# Fitting a helical minibinder to an MmcQ/YjbR family protein

How do you cover exposed nonpolar side chains when they sit among charged groups that would rather stay in water? That is the problem posed by this site on an MmcQ/YjbR family DNA-binding protein from Actinomycetes, where strands and loops mix aromatic rings with acidic and basic residues. All structures and binding effects here are computed, not measured.

Target: MSTWGDVERIALRLAGARRGSAPDGAPTVVVGRHPFARLRLGDEGREAVQFWSLDLDAGSALAAEHDVFFRVDTFAVKASVWAWLDRLDEQELAEILTDSWRARRGVR

Starting minibinder, 74 residues: SAEHFSPEDYVYVAFEEIVEVFDAQGRLDRPVDEIVDAVLDEVAANPRLGDELRRHYPKHRRALRDWLEQYLRN

Structure prediction before any mutation:
């Protein structure tokens, strides 16, 4: 349904949003110094978006209940959630990106 | 789900997340090389991430140091 091009189109309209960098070079949209959307590529180039929820409990609950949403298990922080873009329509994507931007612009 | 992504992605995600923890704790006011080494030590504490990190260590350290310098300027 959605692609990374759709992510950029929607996310870059949010106040203060700009293209940023990732440690691995992955395409990223940031607000301030904080990423709020990042491209992740799965098997066969399947596109996922990495985004941030307002708190760990909400993000964990989202990931646990859906085949669309999931978390990458890192031992440091579980602040972000990943979603398969082809499983999201434009309205769902816009809501996710707006919430992520809101969560990240509030961080110092 | 996680098995569908590159092991390198996990190392870089972990590094970035640990940097954000250090930032929140006020631990970034020091030389960039000291920060990068301290964060990489934390990444390497997970054996699976440590193995991936060591496989291409000079490449990873250079990329992560360059990224950290940009992060500190924002």

Each mutant is built on and compared with the parent, meaning the best design so far. All changes are in the binder.

## A14M/E16A

In helix 1, A14 only grazes target T74, while E16 rests on target P23 and forms a salt bridge with R38. The mutant is a better predicted binder and becomes the parent.

M14 reaches target F75, which binder L49 no longer touches, and A16 keeps the P23 contact. New hydrophobic packing may outweigh the lost salt bridge, though neither change is tested alone.

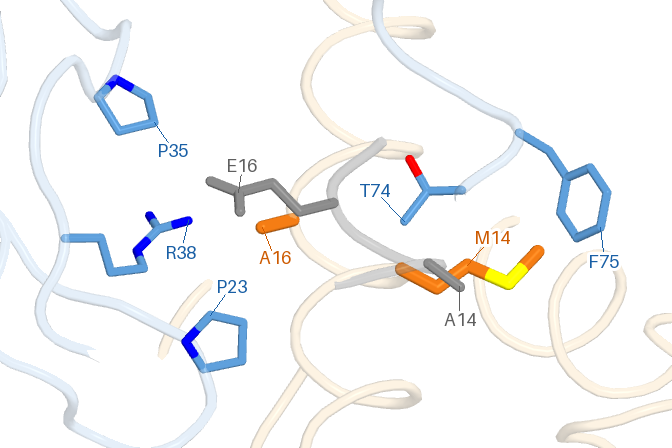
A14M/E16A near target P23, R38, T74 and F75, with old side chains gray, new ones orange and target residues blue. The close-ups each come from a single predicted structure, whose polar contacts are dashed; a bond that most other predictions lack is treated as absent in the text.

## D9R/A16I

D9, in helix 1, pairs with target R40 but also lies near the like-charged D24. A16 sits against target P23. Changing both gives a far poorer predicted binder, so the parent stays.

No reliable pose emerges. Arginine might be repelled by target R40, or branched isoleucine might crowd P23.

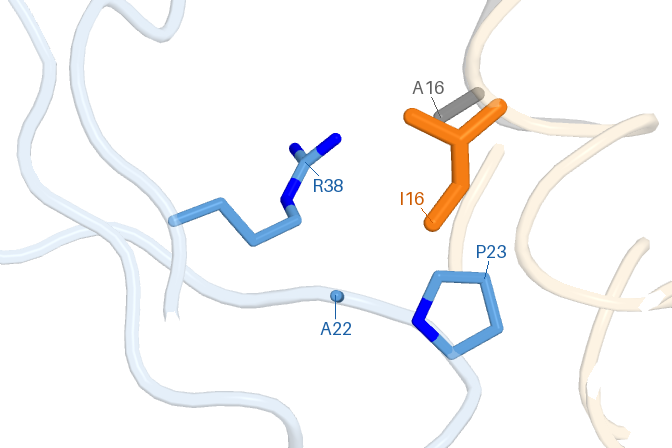
A16I beside target A22, P23 and R38.

## E17T/W67V

E17 in helix 1 touches target V77. W67 in helix 4 covers target S21, A22 and P23 and hydrogen-bonds to the S21 backbone. This mutant is a much poorer predicted binder.

Its placement is uncertain. Valine has neither the broad face nor the hydrogen-bond donor of an indole, a plausible cost, but E17T may contribute too.

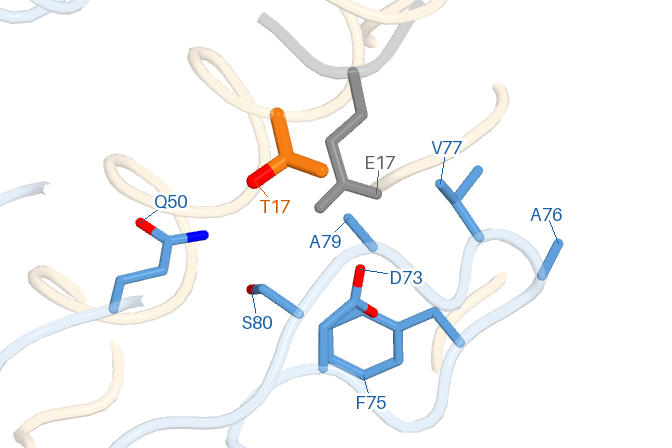
E17T with target Q50, D73, F75 and V77.

## H4T/A63L

In the N-terminal loop, H4 hydrogen-bonds to target D43 and lies against D43 and W84. A63 in helix 4 just brushes target P23. The result is a poorer predicted binder.

Without a dependable pose, I can only suggest that threonine fails to span the histidine's partners, or that leucine crowds the target loop.

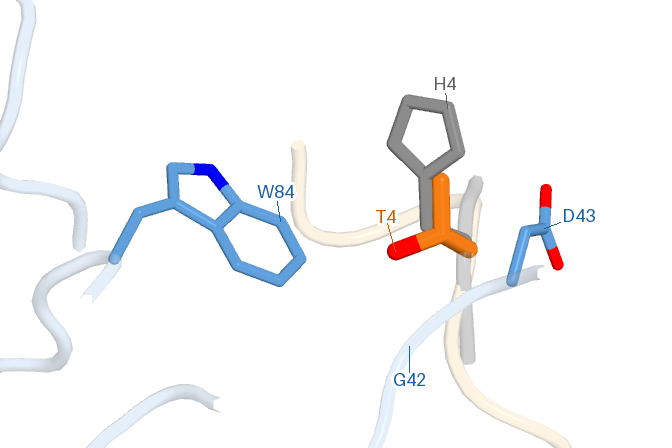
H4T next to target G42, D43 and W84.

## N74R

The binder's last residue, N74, hydrogen-bonds to target R18. With arginine there, the design is a poorer predicted binder.

The modelled complex is uncertain, but putting a positive charge beside a target arginine could replace a hydrogen bond with repulsion.

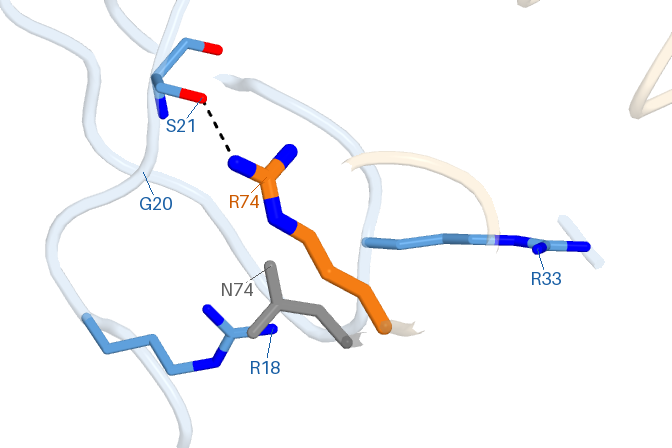
N74R near target R18, S21 and R33.

## Y71P

Y71, in the C-terminal loop, leans on target R33. Proline makes a better predicted binder, and the change is carried forward.

P71 has no lasting target contact, and binder N74 loses its hydrogen bond to target R18, so the contacts do not explain the gain. Proline may usefully restrict the loop's backbone.

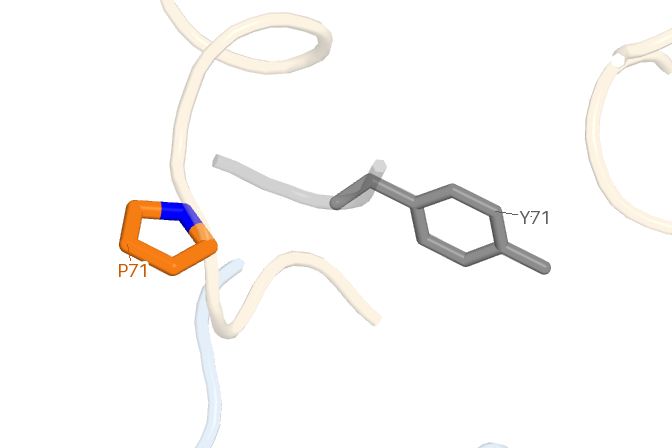
Y71P, with the old binder laid onto the new pose and no target residue near enough to draw.

## F15Q

F15 in helix 1 lies against target P23. The glutamine mutant is a poorer predicted binder.

Q15 hardly reaches that proline, although binder E17 gains a hydrogen bond to target Q50. Aromatic faces pack well against proline rings, and a flexible amide is probably an inadequate substitute.

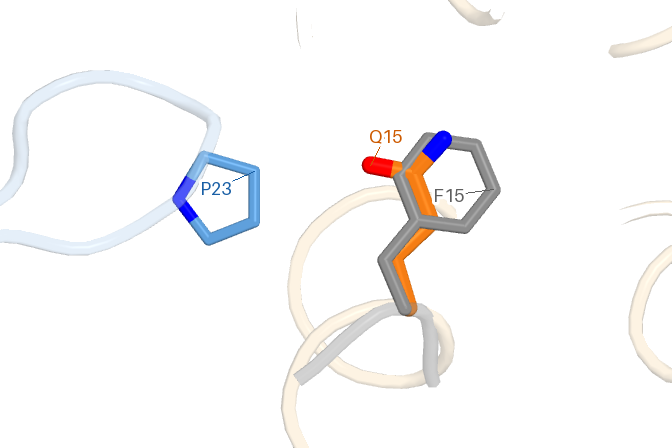
F15Q beside target P23.

## Y10L/E17D

Both positions are in helix 1: Y10 contacts target V72, and E17 touches and hydrogen-bonds to target T74. Together the changes yield a better predicted binder, which takes over as parent.

L10 only skims target V72 and T74. D17 keeps the hydrogen bond and adds packing and a salt bridge with target K78. The shorter acid seems well placed to serve both partners, though L10 may share the credit.

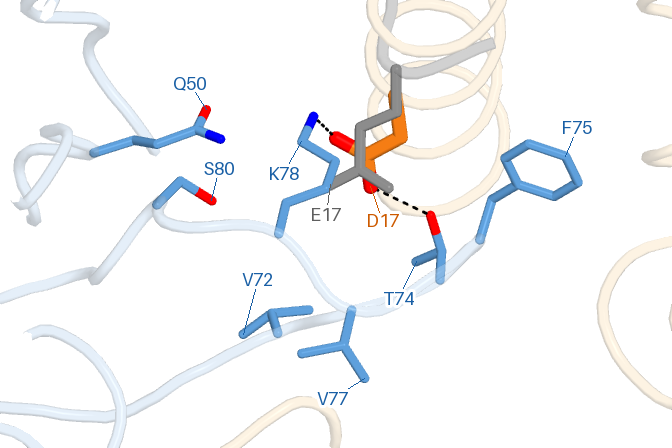
E17D among target T74, F75, V77 and K78.

## Y12D/E42R

Y12 in helix 1 covers target P23 and D24, and E42 in helix 2 rests on target F75. This pair produces a far poorer predicted binder.

Both new residues retain those contacts. D12 even adds a salt bridge with target R40 and a hydrogen bond to the D24 backbone, but its charge sits near that same acid. Binder D17 also loses target K78. Repulsion and that lost pairing may outweigh the additions.

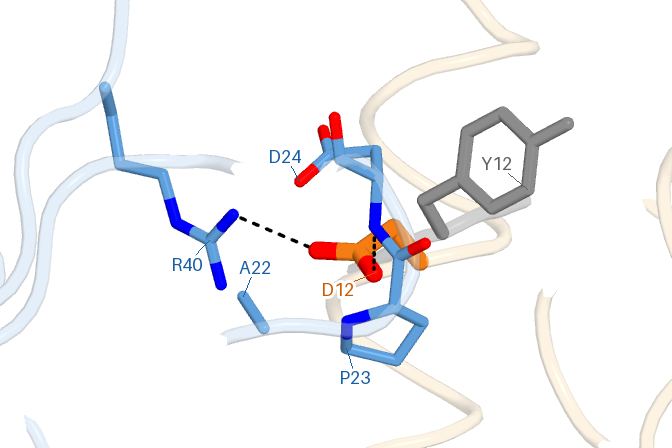
Y12D with target P23, D24 and R40.

## F5I/I18K

F5, in the N-terminal loop, nestles among target R40, L41, G42, F70, W82 and W84. I18 in helix 1 touches target F75. The mutant comes out a much poorer predicted binder.

It cannot be placed with confidence. Isoleucine may underfill the aromatic pocket, while lysine brings charge to a hydrophobic contact.

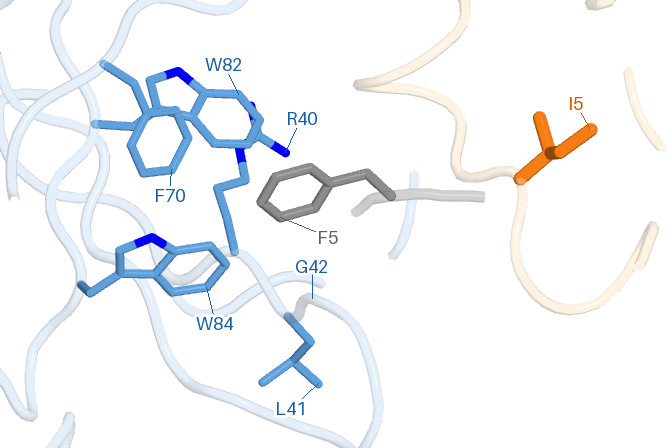
F5I near target F70, W82 and W84, with the mutant laid onto the parent's pose.

## D17A

D17 engages target T74 through a hydrogen bond and K78 through a salt bridge. Trimming it to alanine leaves a poorer predicted binder.

A17 makes only glancing contact with target D73 and V77. Binder V13 and M14 lose target T74, and binder E42 loses target F75, suggesting that the carboxylate holds this target loop in place for other residues.

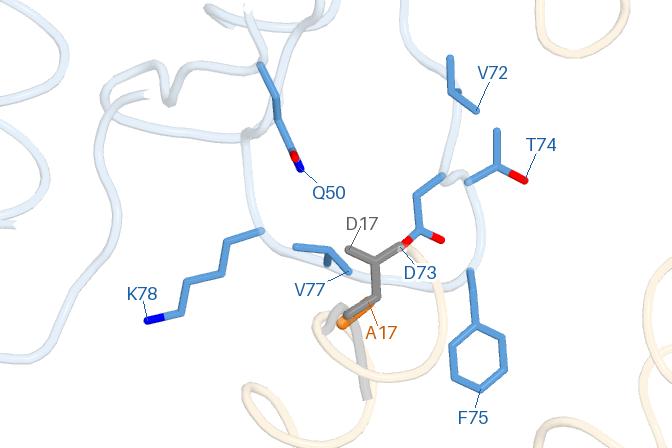
D17A near target D73, T74, V77 and K78.

## L10F/L49S

L10 lightly touches target V72 and T74, and L49 in helix 3 grazes the same threonine. Here the outcome is a poorer predicted binder.

F10 packs against target V72, D73 and T74, and binder D17 gains packing on T74, while S49 has no stable target contact. More contact is evidently no guarantee. Serine might weaken the binder's own packing, or the ring might suit the loop less well.

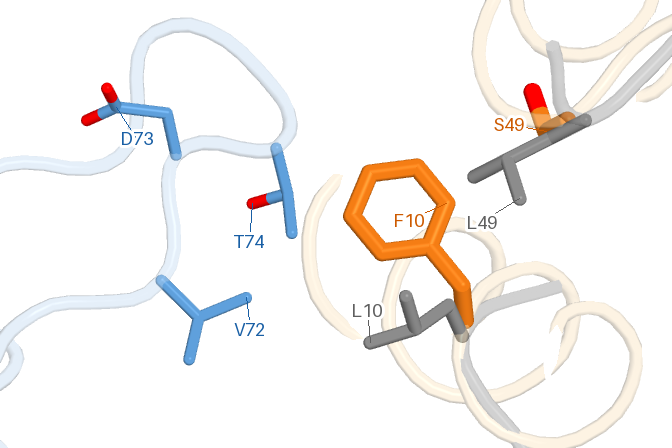
L10F/L49S with target V72, D73 and T74.

## F5I/V13W

F5 occupies its aromatic pocket, and V13 in helix 1 contacts target T74 and W82. Replacing them makes a far poorer predicted binder.

There is no trustworthy pose. F5I is common to two large setbacks, which casts suspicion on it, but tryptophan could also be too bulky for the valine's space.

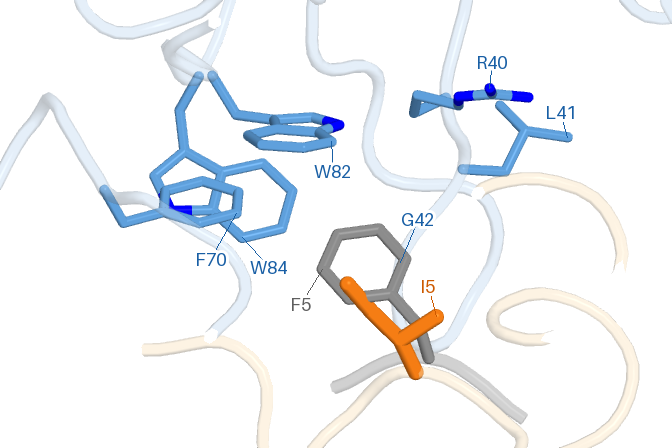
F5I among target R40, F70, W82 and W84.

## D23G/E42Q

D23 in helix 1 forms a salt bridge with target R33, and E42 lies against target F75. The mutant is a poorer predicted binder than its parent.

Q42 keeps its contact, whereas G23 scarcely meets R33. Binder E20 gains a hydrogen bond to target H34, and binder V13 loses target T74. The missing salt bridge and glycine's low helix propensity are likely costs.

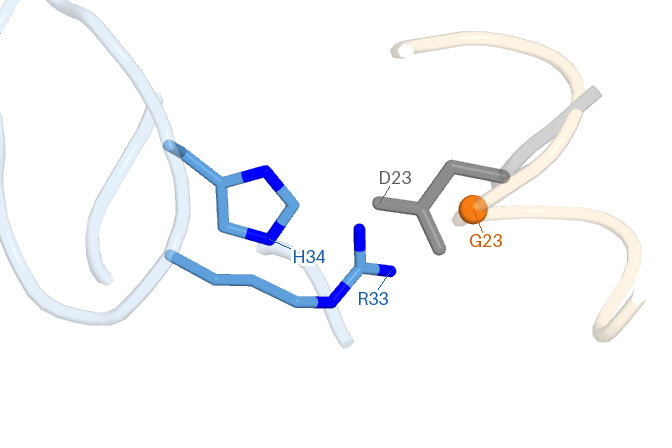
D23G beside target R33 and H34.

## F5Y/D17P

F5 packs into the pocket lined by target F70, W82 and W84, while D17 links target T74 and K78. A much poorer predicted binder results.

The pose is unresolved. Proline removes the carboxylate and tends to disrupt helices, and the pocket may not accommodate tyrosine's hydroxyl.

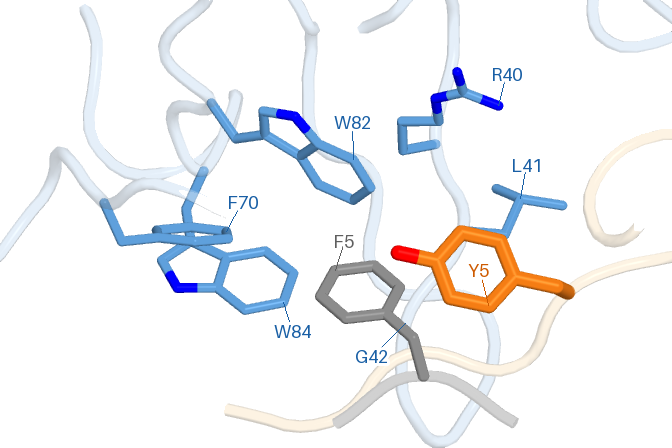
F5Y near target F70, W82 and W84, with the mutant superimposed on the parent's pose.

## D17I

This change swaps the acid that engages target T74 and K78 for a branched hydrocarbon. On its own, it gives a far poorer predicted binder.

I17 contacts target F75 instead. Binder V13 and M14 lose target T74, binder V21 moves from target F75 to V77, and binder N74 picks up target P35. Alanine removes the same polar interactions at less cost, so the added bulk probably shifts the interface as well.

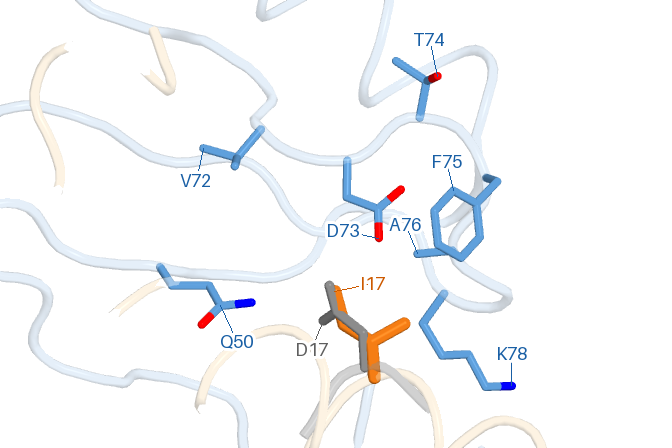
D17I with target T74, F75 and K78.

## The design and what the target wants

The best design is Y10L/A14M/E16A/E17D/Y71P, a far better predicted binder than the start, with a confidently modelled interface.

Final sequence: SAEHFSPEDLVYVMFADIVEVFDAQGRLDRPVDEIVDAVLDEVAANPRLGDELRRHYPKHRRALRDWLEQPLRN

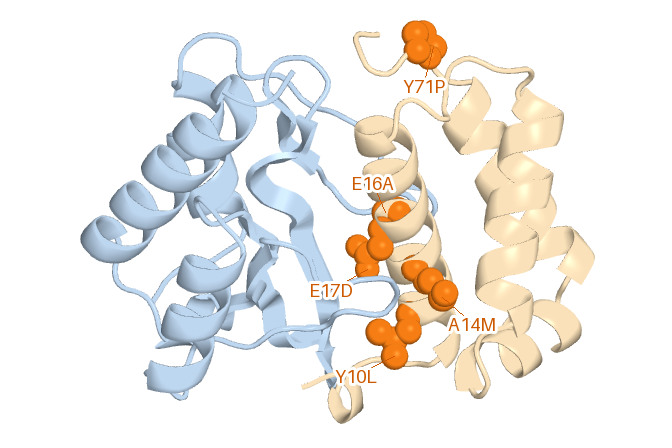
The final complex, target pale blue and binder pale orange, with side chains that differ from the start as orange spheres.

The predictions favor a short acid at binder position 17, facing target T74 and K78, and an aromatic ring at 15 against target P23. Single changes support both, along with proline at 71 and asparagine over arginine at 74.

Paired changes give less certain support for phenylalanine at 5 in the aromatic pocket, histidine at 4 beside target D43, and aromatics at 12 and 67 plus a small residue at 16 around target P23. They also favor compact valine at 13, hydrophobic side chains at 14 and 18 against target F75, and an acid at 23 facing target R33.

The predictions argue against placing like charges together, trading ring contacts for small or polar side chains, and putting glycine or proline into helix 1. An added contact is worth judging by what the rest of the interface gives up for it.